The target is the DUF6457 domain-containing protein of Tessaracoccus flavescens.

Target sequence: MGTWIAPATEALGLSQEEVPVDDLLTLTAVIARRVDCPMAPVSAFLVGLAVGRGADPQEAMKKLTGLAQDFT

Starting nanobody, numbered sequentially: QVQLQESGGGLVQPGGSLRLSCSASGSTSGVILMGWYRQALGKQRELVANISKGGIANYIDSVKGRFTISRDNAKNMVYLQMNSLKPEDTAVYFCNAFSLRDYNVYDTEDYWGQGTQVTVSS

The two are predicted to dock like this:
Amino acid sequence: MGTWIAPATEALGLSQEEVPVDDLLTLTAVIARRVDCPMAPVSAFLVGLAVGRGADPQEAMKKLTGLAQDFT
Amino acid sequence: QVQLQESGGGLVQPGGSLRLSCSASGSTSGVILMGWYRQALGKQRELVANISKGGIANYIDSVKGRFTISRDNAKNMVYLQMNSLKPEDTAVYFCNAFSLRDYNVYDTEDYWGQGTQVTVSS
Repeated sequence: MGTWIAPATEALGLSQEEVPVDDLLTLTAVIARRVDCPMAPVSAFLVGLAVGRGADPQEAMKKLTGLAQDFT
Repeated sequence: QVQLQESGGGLVQPGGSLRLSCSASGSTSGVILMGWYRQALGKQRELVANISKGGIANYIDSVKGRFTISRDNAKNMVYLQMNSLKPEDTAVYFCNAFSLRDYNVYDTEDYWGQGTQVTVSS
């Protein structure tokens, strides 16, 4: 599991230290449970997009986790 | 299997404070999110607050600014500091652990404590 991060981040010109793996697992698991299984990877992309446009990673994940927990 | 034990409930006057504690034991390595739910008499269990391993916390609107969740990953403990308590906070509070099996975000399990009563009354 942990061996994929190195080649993937290298291919994209990113640092492994930038990747919040545990928080992303939490976010996607919450979304899969509370919203819909296909939305888990979509939501991870939405966080990446927001961060790429200047959002704080922790705040972006917090917003989506909160929305998912209120989702009925 | 994860076992959860709550403590810290009780009777308090409006405006008062309580601190709930929950200890987790057993197979805790897959636990990614811990938190508190509450169930008032005649109502469904509702989320109050939760916190991830990384410290990302979420709260329902009715408790924001009054309740603070915190986590000690080394001790497998989670705490809920409840300030400015109101009668509508009266409920049984349950500790919850949300766990992944084998790092599979689609294979998850909830574990629950037995609950601790919080009563806010004059």

All structures and binding changes are computed rather than measured, reflecting a model's assessment of each variant's interface.

For the F98→M mutant, predicted affinity improves. In CDR3, phenylalanine lies against target A29, V30 and R33, whereas methionine retains only R33. The shorter reach does not explain the gain, although a flexible chain may fit beside the arginine better than a rigid ring. This mutant becomes the parent.

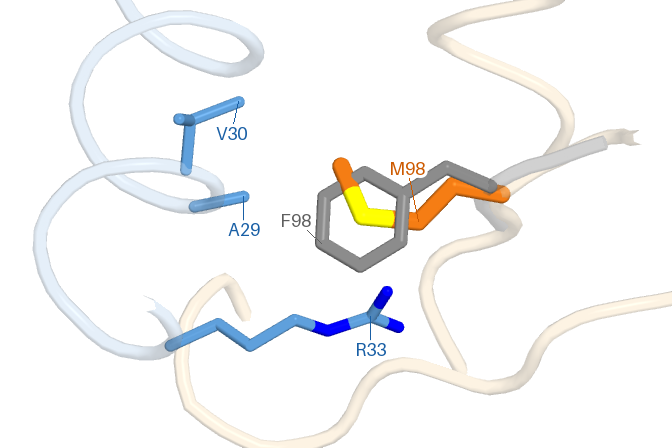
F98→M near target A29, V30 and R33, with the old side chain gray, the new one orange and target residues blue. In every panel, a dashed line is a polar contact in that particular model; the discussion ignores those that don't recur across predictions.

With I56→M/N58→Y/V105→P installed, the nanobody is predicted to be a superior binder. In CDR2, M56 exchanges target Q58 for T26 while keeping D23, M61 and K62. Binder Y58 replaces a loosely engaged asparagine, resting on target G66, Q69 and D70 and hydrogen-bonding to D70. In CDR3, proline preserves valine's contacts with target L25, T28 and A29. Binder residues 32, 33 and 47 each lose a contact. All three substitutions are carried forward, their individual contributions unresolved.

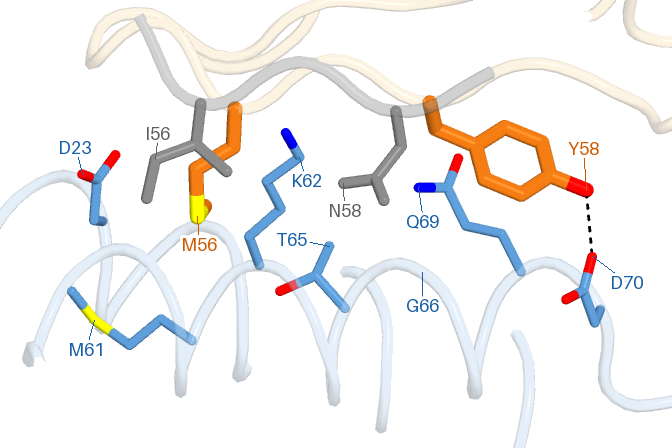
I56→M and N58→Y near target D23, M61, K62, G66, Q69 and D70.

The N50→H mutant is expected to associate about as readily as the parent. This CDR2 position trades a hydrogen bond to target Q69 for packing against it, and framework L47 regains contact with the same glutamine, perhaps compensating. N50 is retained.

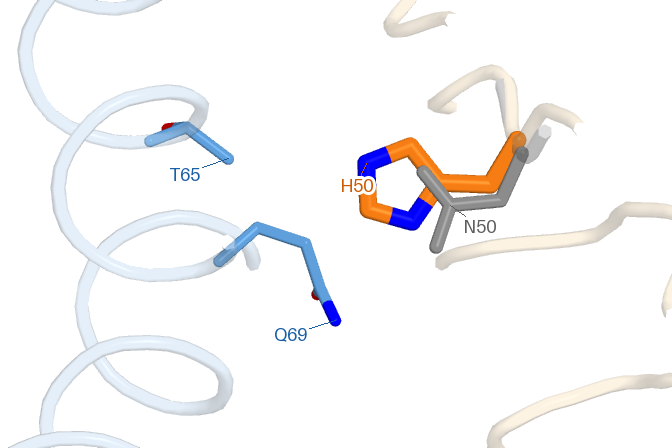
N50→H near target T65 and Q69.

Introducing N50→S/G54→N/M56→N gives a decline in predicted binding. Binder S50 still hydrogen-bonds to target Q69, N54 bonds to D23 instead of Q58, and N56 bonds to Q58. Binder K53 gains a salt bridge to target D22, but methionine's packing disappears, as do the contacts of binder S52. The new polar interactions may not repay these losses, though no single substitution can be blamed.

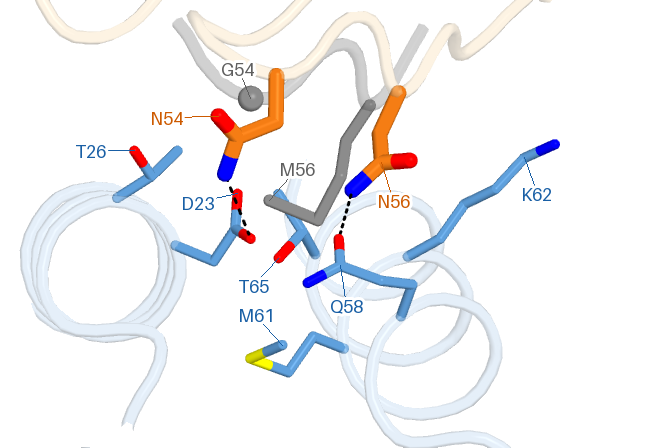
G54→N and M56→N near target D23, T26, Q58, M61 and K62.

The Y58→N mutant is predicted to keep the parent's affinity. Reversion removes the ring's packing and its hydrogen bond to target D70, while binder I32 and L33 recover target T26 and binder Y103 bonds to D22. The earlier triple mutant's gain therefore probably owes more to M56, P105 or both. Y58 stays.

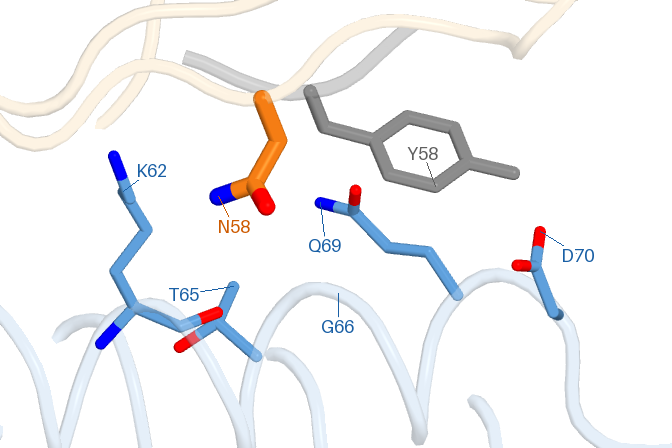
Y58→N near target K62, T65, G66, Q69 and D70.

If Y58→H is tested, it should come out level with the parent in modelled binding. Histidine, another ring able to donate a hydrogen bond, still covers target G66 and Q69 and bonds to D70. The parent is unchanged.

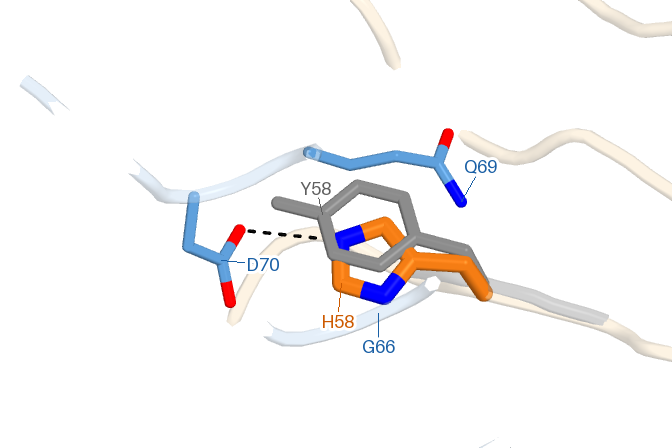
Y58→H near target G66, Q69 and D70.

For I32→V, computed affinity holds steady. The shorter CDR1 side chain still touches target T26 and adds a backbone hydrogen bond to it, while binder M98 reaches target A29. Isoleucine's extra carbon appears dispensable, but the substitution is not adopted.

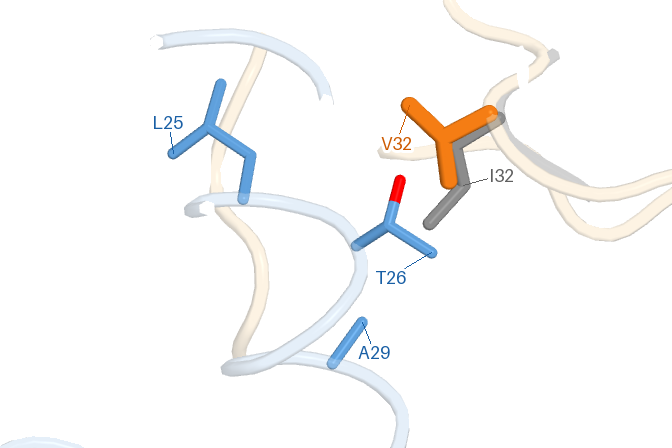
I32→V near target L25, T26 and A29.

With L33→P/Y103→W/Y106→L installed, the nanobody is predicted to be a far inferior binder. The model cannot place it reliably, so the new contacts are unknown. In the parent, binder L33 and Y103 contribute little direct contact, whereas Y106 covers target T28, A32, C37 and A40. Losing that ring or distorting CDR1 with proline could be responsible, but the effects cannot be separated.

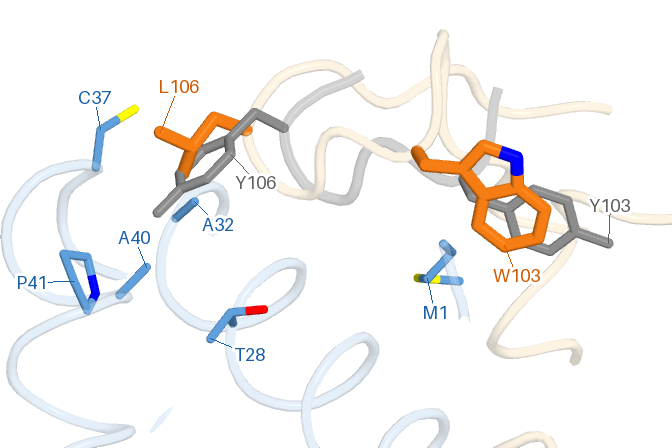
Y103→W and Y106→L near target M1, T28, A32, C37 and A40.

The P105→F mutant is expected to associate much less readily than the parent. Phenylalanine leaves target L25 and extends across A32, C37, A40 and P41, while binder Y106 loses T28, A32 and A40. The new ring seems to displace its neighbor, suggesting that position 105 suits compact residues such as proline or valine.

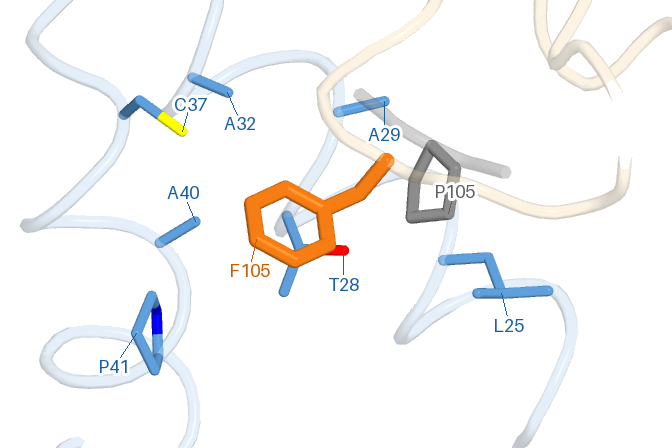
P105→F near target L25, T28, A29, A32, C37, A40 and P41.

Introducing Y106→G produces a large decline in predicted binding. Glycine only grazes target A32, leaving the largely nonpolar patch of T28, A32, C37 and A40 uncovered, and binder P105 loses target L25. The ring probably both buries this surface and steadies the loop.

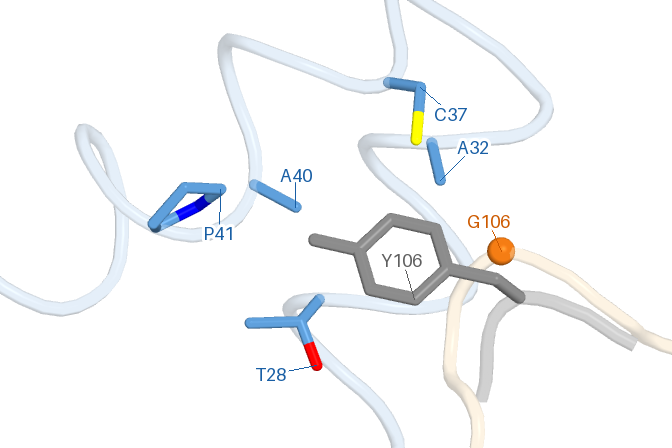
Y106→G near target T28, A32, C37, A40 and P41.

The I32→A mutant is predicted to gain affinity. Alanine nearly relinquishes target T26, but binder L33 now meets that residue and M98 contacts target A29, although binder S52 loses T26. Removing the branching that isoleucine and valine share may let neighboring residues settle more favorably. This mutant becomes the parent.

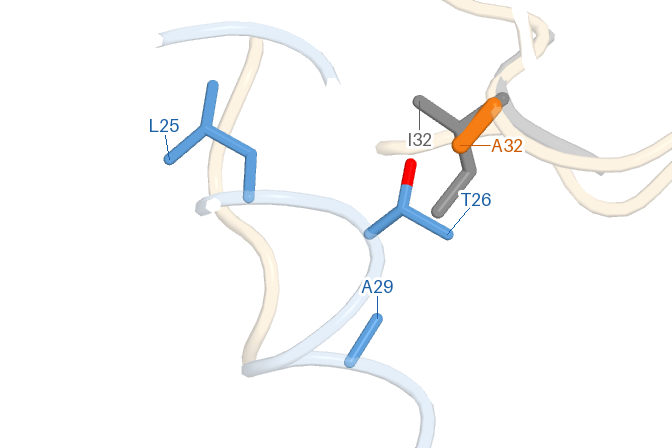
I32→A near target L25, T26 and A29.

If M98→Y is tested, it should fall behind the parent in modelled binding. Tyrosine keeps contact with target A29 and R33 and adds a hydrogen bond to the A29 backbone, but binder T108 loses its bond to R33. As with the original phenylalanine, a ring seems to fit less well here than methionine.

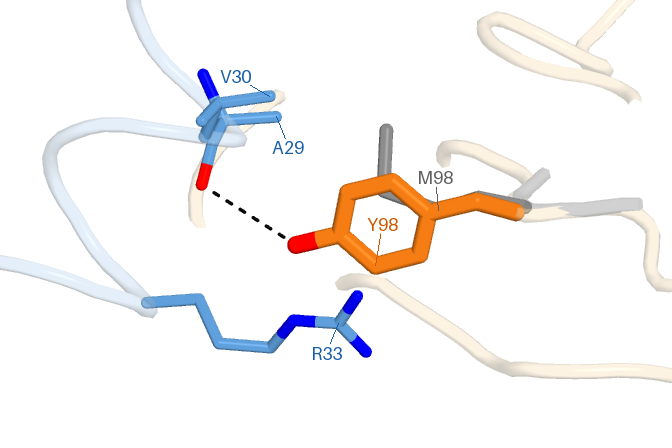
M98→Y near target A29, V30 and R33.

For G54→W/Y58→R/D110→L, computed affinity drops sharply, and no dependable bound arrangement emerges. In the parent, the backbone of binder G54 bonds to target D23 and Q58, Y58 engages target D70, and CDR3 residue D110 forms a salt bridge with target R33. Tryptophan may crowd the close approach at 54, and leucine cannot pair with a charge, but neither effect is isolated.

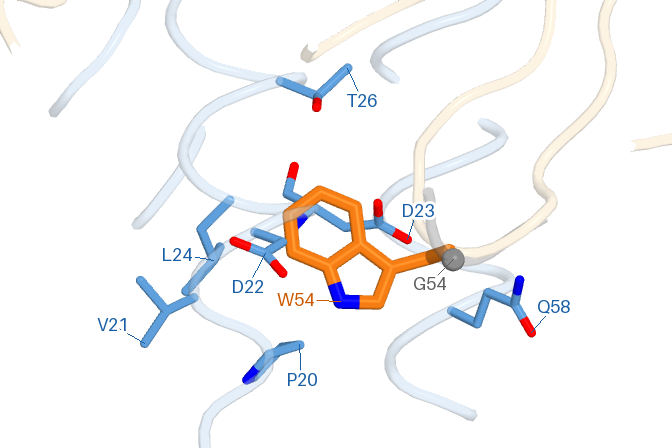
G54→W, with the mutant laid onto the parent's pose, near target D22, D23, T26 and Q58.

With Y103→L installed, the nanobody is predicted to be an equivalent binder. Tyrosine only brushes target L25, and leucine instead touches target M1, while binder S52 regains T26. This CDR3 position appears peripheral, and Y103 is kept.

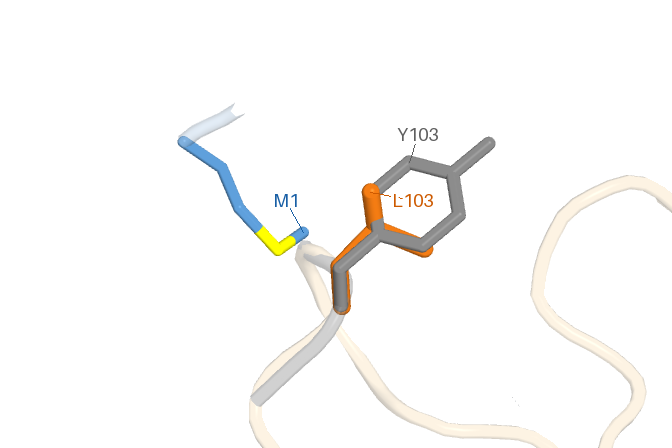
Y103→L near target M1.

The N50→F/S52→G/D110→S mutant is expected to associate far less readily than the parent. Binder F50 lies against target T65 and Q69, but the hydrogen bonds from position 50 to Q69 and from 52 to D23 vanish, along with the salt bridge to R33. Binder M56 and Y58 also shed contacts. The combined loss of polar anchors is a plausible cause, with individual shares unknown.

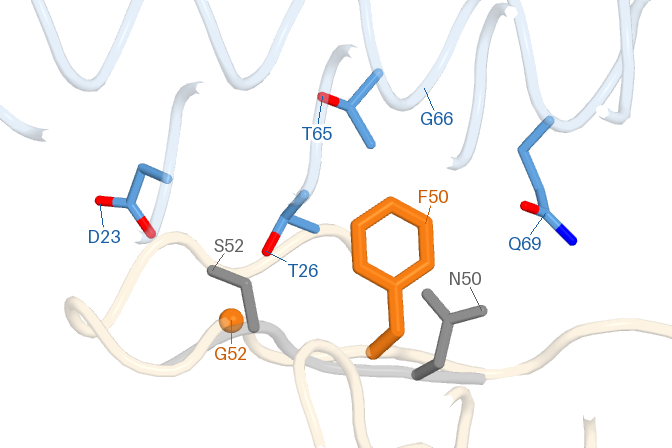
N50→F and S52→G near target D23, T26, T65, G66 and Q69.

Introducing E109→S gives no appreciable shift in predicted binding. Both side chains make only marginal contact with target R33, so this CDR3 charge seems unnecessary. The parent stands.

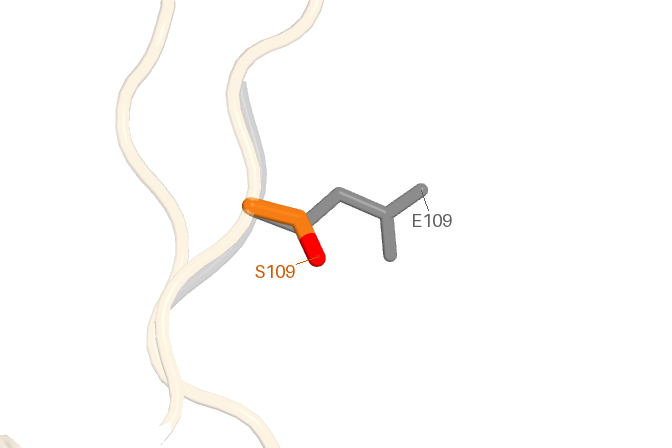
E109→S, with no target residue close enough to be drawn.

The Y58→E mutant is predicted to lose affinity. Glutamate gives up the packing on target G66, Q69 and D70 and the hydrogen bond to D70, and binder M56 shifts from target T26 to Q58. Because neutral asparagine is tolerated with similarly sparse contacts, repulsion from D70 is a likelier explanation than loss of the ring.

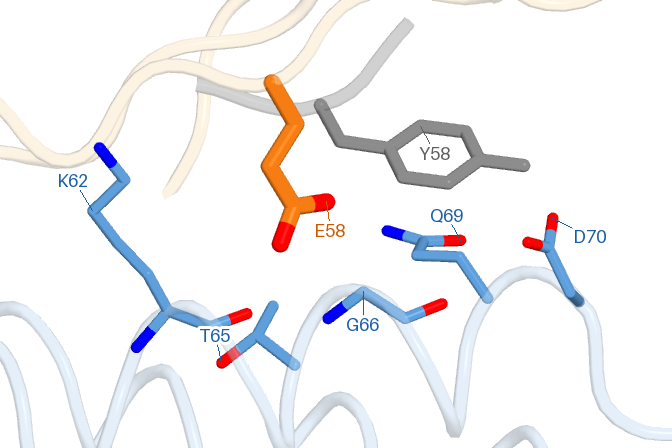
Y58→E near target K62, T65, G66, Q69 and D70.

If Y106→F is tested, it should come out even with the parent in modelled binding. Phenylalanine preserves the contacts with target T28, A32, C37 and A40, implying that the ring matters and the hydroxyl is optional. The substitution is not carried forward.

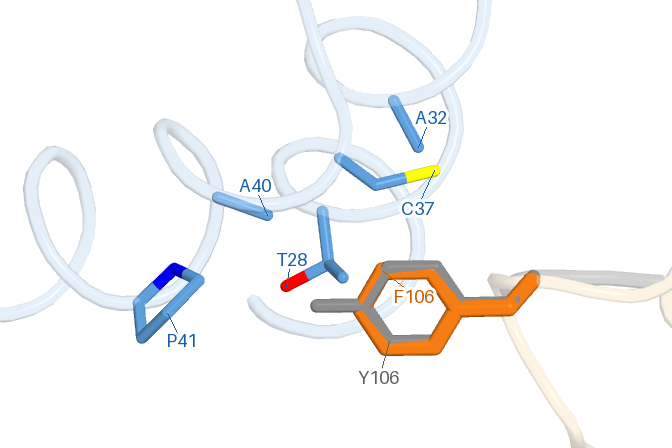
Y106→F near target T28, A32, C37, A40 and P41.

The best design overall carries I32→A/I56→M/N58→Y/F98→M/V105→P. Its interface is modelled with confidence, and it is predicted to bind far better than the starting nanobody.

Final sequence: QVQLQESGGGLVQPGGSLRLSCSASGSTSGVALMGWYRQALGKQRELVANISKGGMAYYIDSVKGRFTISRDNAKNMVYLQMNSLKPEDTAVYFCNAMSLRDYNPYDTEDYWGQGTQVTVSS

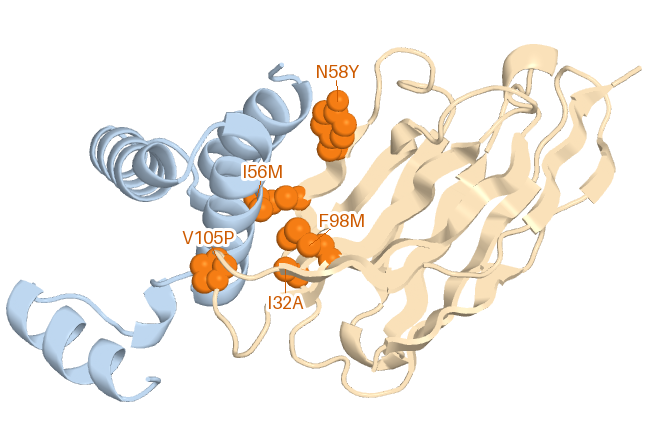
The final complex, with the target pale blue, the binder pale orange and side chains that differ from the start shown as orange spheres.

Against this largely helical surface, the predictions favor an aromatic ring at binder position 106, covering target T28, A32, C37 and A40, beside a compact residue at 105 that meets L25, T28 and A29. They favor flexible methionine at 98, against target A29 and R33, and alanine at 32, near T26. Methionine at 56 spans target D23, T26, M61 and K62, although it is never tested alone. Position 58 accepts tyrosine, histidine or asparagine, while 103 and 109 tolerate the replacements tried.

The best model also retains polar links from binder N50 to target Q69, S52 to D23, the G54 backbone to D23 and Q58, and T108 and D110 to R33. Their individual importance is mostly unresolved, and histidine can stand in at 50. The predictions disfavor stripping several of these links together, removing the side chain at 106, placing an aromatic ring at 98 or 105, and putting a negative charge at 58, beside target D70.